User: The target is a RusA family crossover junction endodeoxyribonuclease from the Terrabacteria group.

Target sequence: MTGSRQAEAPPLVLSFELPLPPGVNHQYVTIGRRRVLSKPAQAFKRDVVKLIERSRGNGSLPPSSVARMGASLLGVYLTFFFETPRRRDLDGGLKIALDSLASALDFDDRNVVDLHLTKRIDPLRPRLEVQIETIHDWQFDRSYVYLGHDAGPSPEPDRATESGTDQEFTAQS

Starting nanobody, numbered sequentially along the chain: QVQLVESGGGLVQAEGSLRLSCLVSGDLFSLAIMGWYRQAPGKQREFVARINPAGRTYYADSVRGRFTISKDNSKKTLYLQMGSLQPEDTAVYYCRLDYLNEYWGQGTQVTVSS

In silico complex, binder last:
């Protein structure tokens, strides 16, 4: 295909201010034998959805921007402004914040290729400030050659399943 | 109160070099995505280069290899080192800062003579 290259679209940058997510110890509660989201965690997820829906409704987040987000590799930059310097781990709210943003903005968190967390302190106005950018010219560190899809014979002679399981990137941490 | 002030523009001969600076007031410098855009007469403003808070850089294809974006957090200054300048690089160059809102400088003129 010899179609002419179009000028690249400008990088898309989206920014939001969110409340702080609950700390790790306050994100889940046990009911019976199941762990479910706590009320503070549910409220945080609702707050994220409401803010994003407001931005869509007032035109500051056009549908084309949402579509570009879903089709792009992403950089995500989170600045947590905590009330005190010593009480919260920086990454304690990461998972719920990222999951909530991905759900509300309809992007795949596996497309996040650059993720930065910054801790700041603001006793008067604790909050989470979010920036998300589209990444247009990502290059793999080892000159990876992508073949389109995994169509070749799999070297896994005894794979039980290939679909939808959650074992992919939760090896050990 | 974020203010961006560009400097370093001017007239230069083809194949010459210039270094643009953008001094940023306020506390957002180290947290922001920053970049350079340019607008030639009669054309739309176009992306030139971007640097994120981690220091990762991105360039438009038309300037890759000739221009280098960098920043100095201690001086709150963003730079664009422009080399191998050509007449088509003639434009007003704008500094941009993205943090919750987008902020723009007033621009600095770069003119490349043949």
């Amino acid at each position: 295909m010899t179609g002419s290259r179009q000028a690249e679209a400008p990088p898309l940058v989206l920014s939001f201010e969110l409340p702080l997510p609950p700390g790790v110890n306050h994100q889940y509660v046990t009911i019976g034998r199941r762990r479910v989201l706590s009320k503070p965690a549910q409220a945080f997820k609702r707050d994220v959805v409401k803010l994003i829906e407001r931005s869509r409704g007032n035109g500051s987040l056009p549908p084309s921007s949402v579509a570009r987000m879903g089709a792009s590799l992403l950089g995500v930059y989170l600045t947590f402004f905590f009330e005190t310097p010593r009480r919260r781990d920086l990454d304690g709210g990461l998972k719920i914040a990222l999951d909530s943003l991905a759900s509300a903005l309809d992007f795949d968190d596996r497309n996040v290729v650059d993720l930065h967390l910054t801790k700041r302190i603001d006793p008067l106005r604790p909050r989470l400030e979010v920036q998300i950018e589209t990444i247009h010219d990502w290059q793999f560190d080892r000159s990876y050659v992508y073949l389109g899809h995994d169509a070749g014979p799999s070297p896994e002679p005894d794979r039980a399943t290939e679909s939808g399981t959650d074992q992919e990137f939760t090896a050990q941490s | 109160q974020v203010q961006l002030v560009e400097s370093g523009g001017g007239l230069v001969q083809a194949e010459g070099s210039l270094r643009l600076s953008c001094l940023v007031s306020g506390d957002l410098f180290s947290l922001a995505i920053m970049g350079w855009y340019r607008q030639a007469p009669g054309k739309q403003r176009e992306f030139v280069a971007r640097i994120n808070p981690a220091g990762r850089t991105y360039y438009a294809d038309s300037v890759r290899g000739r221009f280098t974006i960098s920043k100095d957090n201690s001086k709150k200054t963003l730079y664009l080192q422009m080399g191998s300048l050509q007449p088509e690089d003639t434009a007003v160059y704008y500094c941009r800062l993205d943090y919750l809102n987008e902020y723009w400088g007033q621009g600095t003129q770069v003119t490349v003579s043949s």

Advisor: All structures and binding effects here are predictions from computer-generated models, not measurements.

User: What does D98E do in the binder's CDR3?

Advisor: It is predicted to weaken binding. Neither the starting design nor this candidate, with its longer acid, settles into a reliable pose, so contacts cannot explain why. The starting design remains the reference, the best so far.

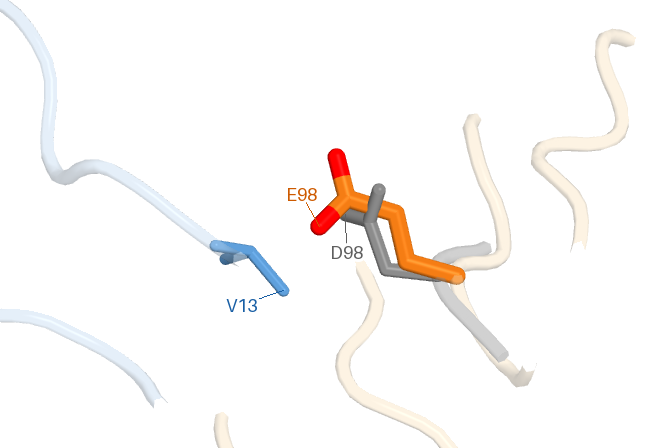
D98E near target Val13, with the old side chain gray, the new one orange and target residues blue. In every panel, a dashed line is a polar contact in that particular model; the description keeps to bonds found in a majority of the models.

User: What about I33R in CDR1 with L100Y in CDR3?

Advisor: The modelled interface deteriorates, and both are dropped. Two aliphatic side chains give way to a charged one and an aromatic one, but placement stays uncertain and neither can be singled out.

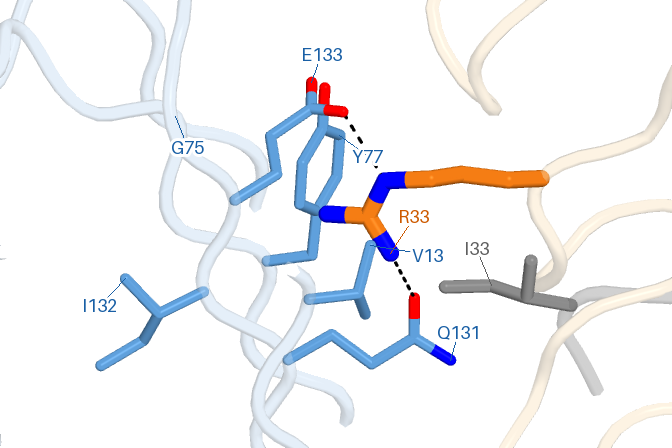
I33R with target Val13, Tyr77, Gln131 and Glu133.

User: And L100F with N101S, both in CDR3?

Advisor: This pair is predicted to strengthen binding greatly, and becomes the reference. A well-defined pose emerges, with binder Phe100 lying against the target's Ser15, Phe16, Glu17 and Glu129. A flat ring plausibly suits these strands. Binder Ser101 makes no lasting contact, though it could contribute indirectly.

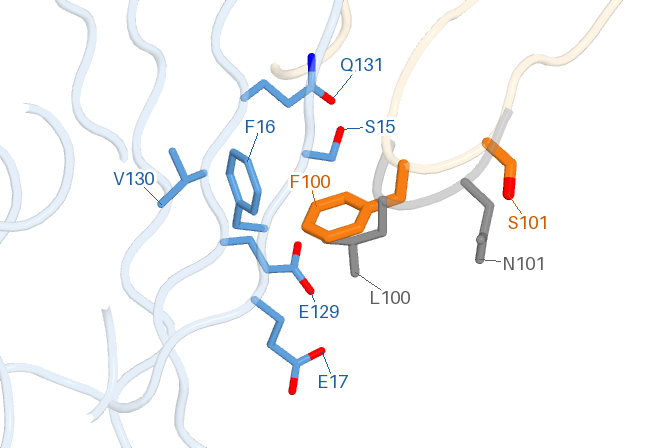
L100F and N101S with target Ser15, Phe16, Glu17 and Glu129.

User: How does L31F in CDR1 fare?

Advisor: It is expected to reduce affinity sharply and is not kept. Binder Leu31 rests against target Thr79, Thr118 and Arg120; with phenylalanine, the pose becomes unreliable. The ring may be too bulky there.

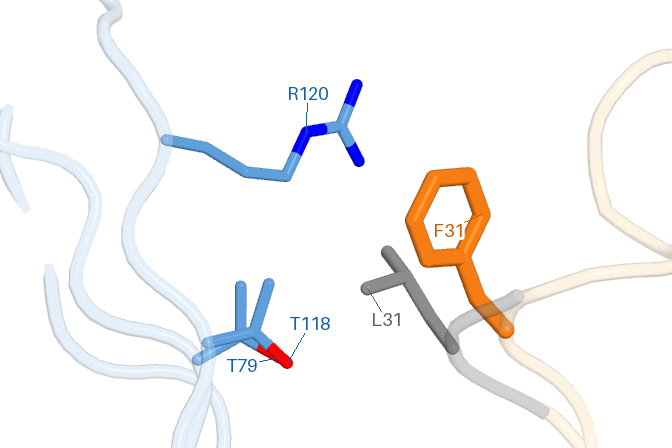
L31F with target Thr79, Thr118 and Arg120.

User: Suppose S30D in CDR1 is combined with D98E?

Advisor: The modelled interface improves, and both carry forward. The binder shifts, and its Glu98 leans on target Val13, whereas Asp98 only grazed target Gln131. Binder Ser30 brushed target Arg120; Asp30 brushes both that and His116, bringing negative charge near the arginine. Either replacement may be responsible, and D98E's earlier result came in a design without a settled pose.

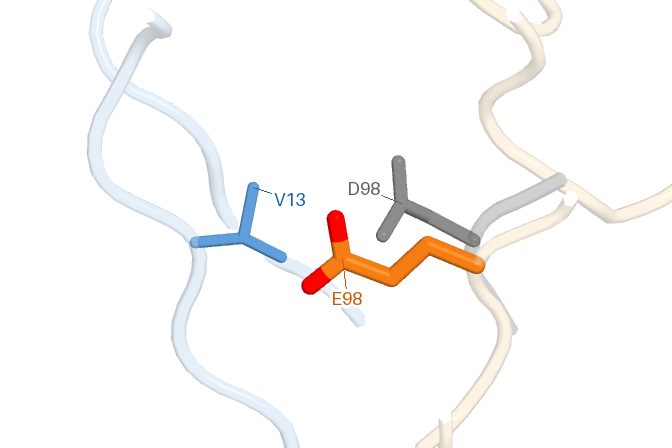
D98E beside target Val13.

User: What happens with R50I and P53Y in CDR2?

Advisor: They are predicted to diminish binding severely, so the reference stands. Binder Arg50's salt bridge to target Glu133 gives way to Ile50 touching target Pro10. Binder Pro53 sat against target Tyr77 and His116, while Tyr53 keeps only Tyr77. The pose moves, and binder Ile33 loses target Tyr77 and Glu133. Binder Arg56 now pairs with Glu133, apparently without making up the loss.

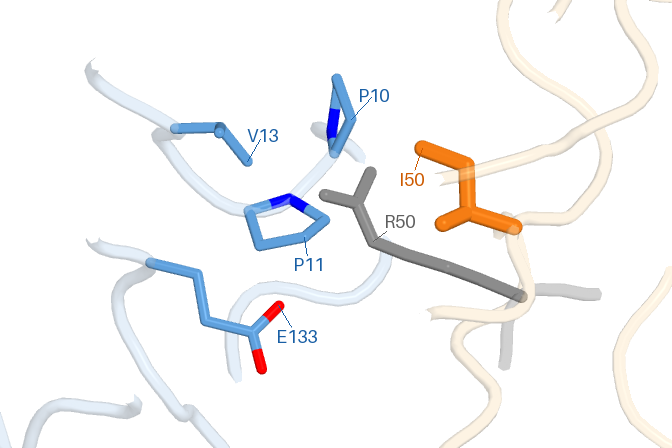
R50I with target Pro10, Pro11, Val13 and Glu133.

User: What does L31I do in CDR1?

Advisor: It is expected to enhance affinity and joins the reference. In an adjusted pose, binder Ile31 keeps target Thr118 and Arg120, gives up Thr79 and gains a backbone hydrogen bond to Gln131. Branching nearer the backbone may seat the loop better without adding bulk.

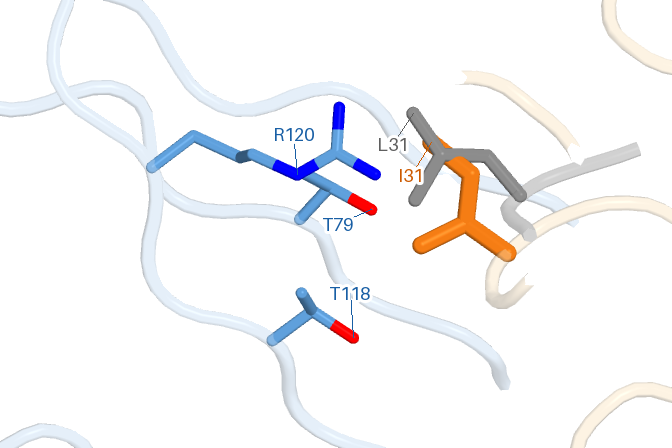
L31I with target Thr79, Thr118 and Arg120.

User: How about N52S in CDR2?

Advisor: The modelled interface deteriorates badly, so the binder keeps Asn52. Its amide hydrogen-bonds to target Tyr77, Asp114 and Glu133, while the shorter serine reaches only Tyr77. The binder shifts, and its Ala54 loses Asp114 too. Leaving this acidic patch unpartnered is probably costly.

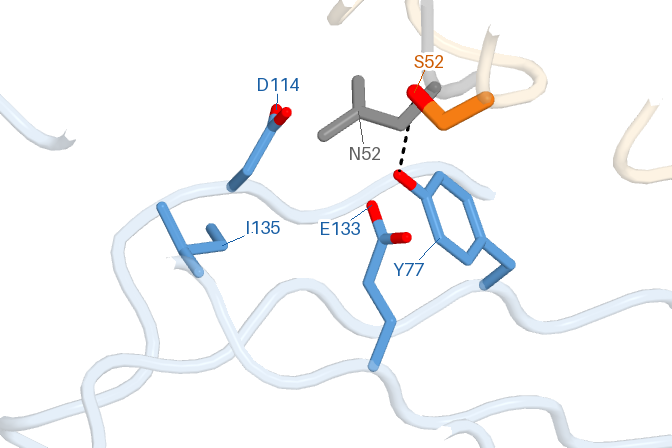
N52S with target Tyr77, Asp114, Glu133 and Ile135.

User: And N52S together with E102S in CDR3?

Advisor: This candidate is also predicted to weaken binding greatly and is set aside. Binder Ser52 again bonds only to target Tyr77, and the pose moves. Binder position 102 has no steady contact before or after, and removing its charge offers no evident rescue.

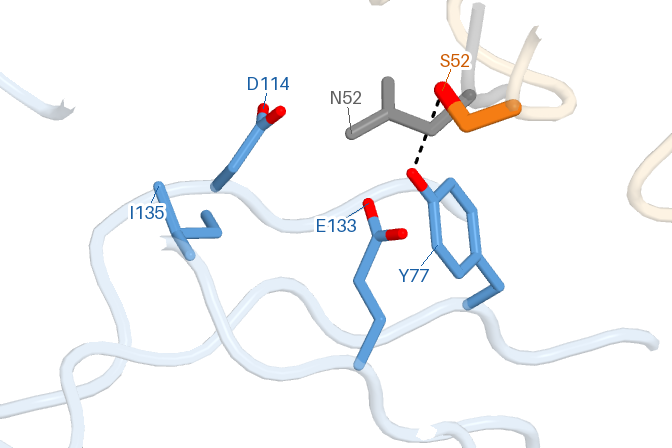
N52S beside target Tyr77, Asp114, Glu133 and Ile135.

User: What do A54S and Y58S do in CDR2?

Advisor: Predicted binding is essentially unchanged, and the reference stays. Binder Ser54 hydrogen-bonds to target Asp114, which alanine simply rested against. Binder Tyr58 lay against target Asp137, which Ser58 hardly reaches. As the pose shifts, binder Arg56 gains target Tyr77 and Glu133, but binder Ile33 loses Tyr77.

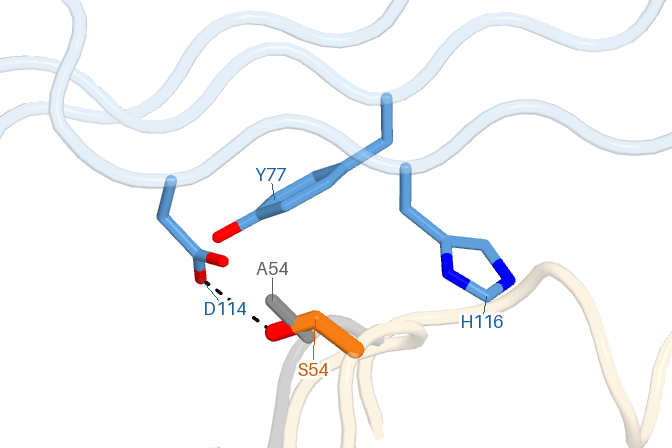
A54S with target Tyr77, Asp114 and His116.

User: What if N52S is paired with A54S?

Advisor: The modelled interface holds about level, so neither is adopted. Binder Ser52 touches target Tyr77 without asparagine's hydrogen bonds, but binder Ser54 bonds to target Asp114 and contacts His116. Binder Tyr58 also gains target Glu8, Pro11 and His136. Compared with N52S alone, A54S offsets the predicted loss, perhaps by giving Asp114 another hydrogen-bond donor.

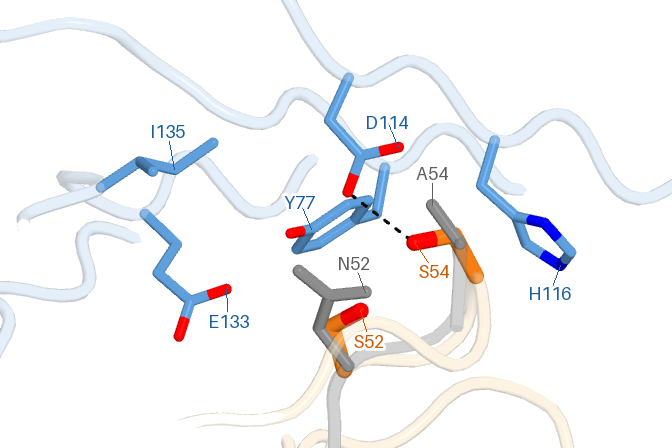
N52S and A54S with target Tyr77, Asp114, His116 and Glu133.

User: And Y58S by itself?

Advisor: It is expected to make little difference to affinity and is not retained. The binder shifts and its contact with target Asp137 fades, suggesting that the ring adds little at this loop.

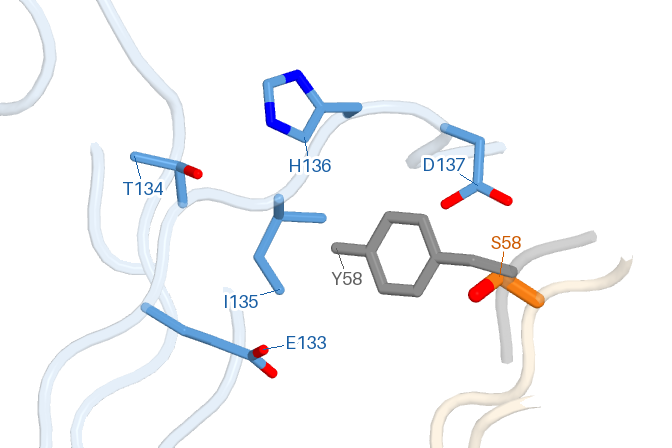
Y58S with target Ile135, His136 and Asp137.

User: What comes of D30E in CDR1 with P53D in CDR2?

Advisor: The pair is expected to hurt binding substantially and is discarded. In the reference, binder Asp30 forms a salt bridge with target Arg120, while binder Pro53 nestles against target Tyr77 and His116, with a backbone hydrogen bond to the latter. The candidate has no dependable pose. Losing proline's rigidity or adding an acid near target Asp114 could be responsible, as could the longer Glu30.

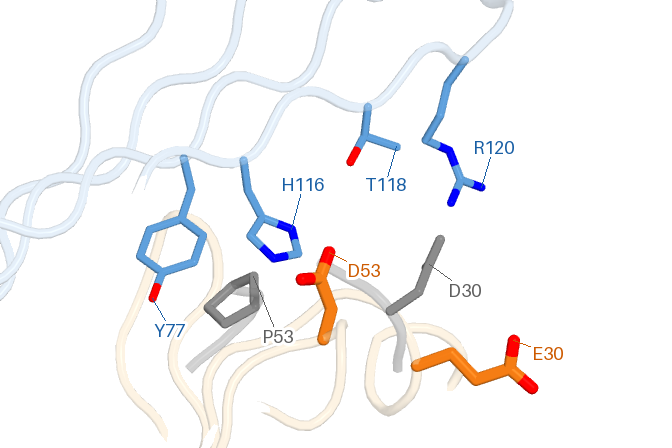
P53D and D30E with target Tyr77, His116, Thr118 and Arg120.

User: How does F100K in CDR3 compare?

Advisor: It is predicted to diminish binding, so Phe100 stays in the binder. The ring covered target Ser15, Phe16 and Glu129. In a shifted pose, lysine forms a salt bridge with Glu129 but nears the target's positive Arg125. Lost packing and repulsion probably outweigh the new pairing.

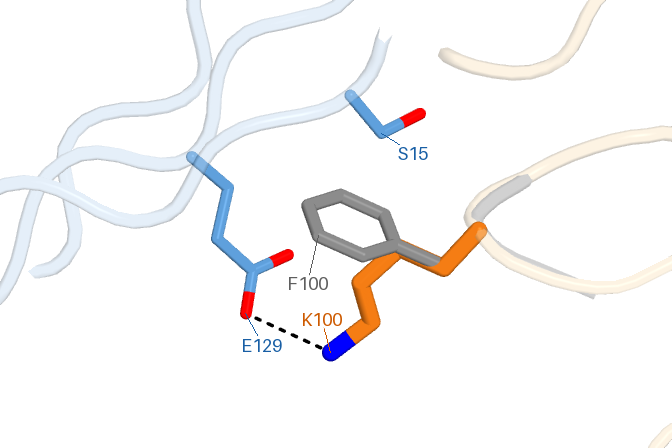
F100K with target Ser15 and Glu129, the old binder laid onto the new pose.

User: What about I31W in CDR1 with T57L in CDR2?

Advisor: The modelled interface deteriorates sharply, and neither is kept. Binder Ile31 engaged target Thr118, Arg120 and Gln131, while binder Thr57 had no lasting contact; now the placement is uncertain. Crowding by tryptophan would fit the L31F result, though T57L may contribute.

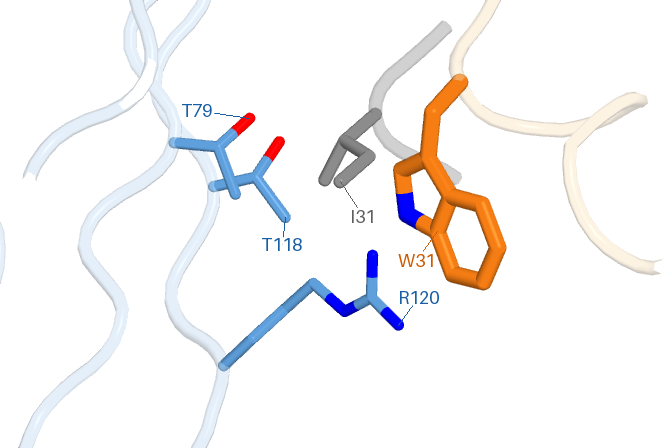
I31W with target Thr79, Thr118 and Arg120.

User: And E98D with F100L in CDR3?

Advisor: Restoring these starting residues is expected to reduce affinity greatly, so the reference holds. The pose changes, and binder Asp98 trades target Val13 for a backbone hydrogen bond to Gln131. Binder Leu100 touches and backbone-bonds to target Ser15 but loses Phe16 and Glu129. Both shorter reach and lost ring surface may matter.

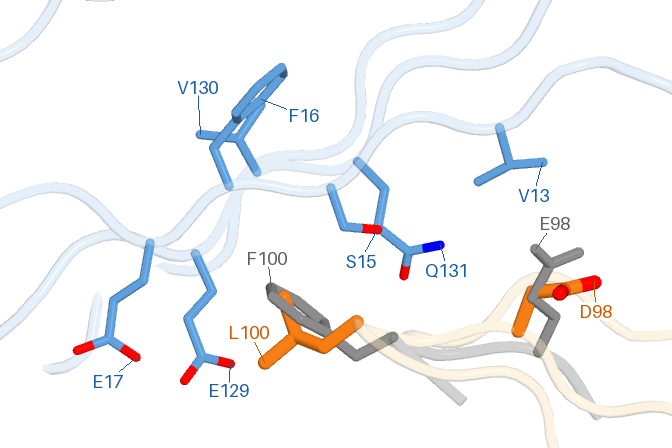
F100L and E98D with target Val13, Ser15, Phe16, Glu129 and Gln131.

User: Which design is best overall, and what does this target want?

Advisor: The best carries S30D, L31I, D98E, L100F and N101S. It has a confidently modelled interface and is predicted to bind far more strongly than the start.

Its sequence is: QVQLVESGGGLVQAEGSLRLSCLVSGDLFDIAIMGWYRQAPGKQREFVARINPAGRTYYADSVRGRFTISKDNSKKTLYLQMGSLQPEDTAVYYCRLEYFSEYWGQGTQVTVSS

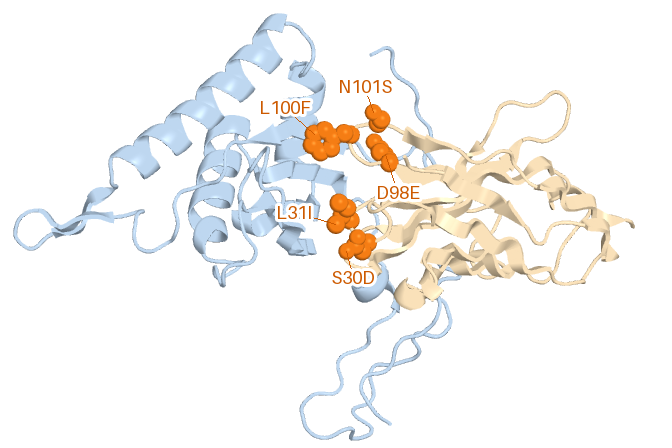
The final complex, with the target pale blue, the binder pale orange and side chains that differ from the start as orange spheres.

The predictions favor a binder that covers the target's strands and pairs with nearby charges. In CDR1, that means Asp27 and Asp30 facing target Arg120, a compact, branched Ile31 against target Thr118, and Ile33 against target Val13 and Tyr77.

In CDR2, they favor Arg50 and Arg56 opposite target Glu133 and Asp114, Pro53 against target Tyr77 and His116, and a hydrogen-bond donor for Asp114, from either binder Asn52 or Ser54. Binder position 58 tolerates a small residue.

In CDR3, they favor Phe100 over target Ser15, Phe16 and Glu129, alongside Glu98 reaching target Val13 and Tyr99 hydrogen-bonding to target Thr79 and Glu129. Support for binder Asp30 and Glu98 comes from paired replacements, and for Asp27, Arg56 and Tyr99 from contacts alone.

The predictions argue against large rings at binder position 31, lysine at 100, shortening Asn52 without a substitute donor, and the tested pairs that remove Pro53.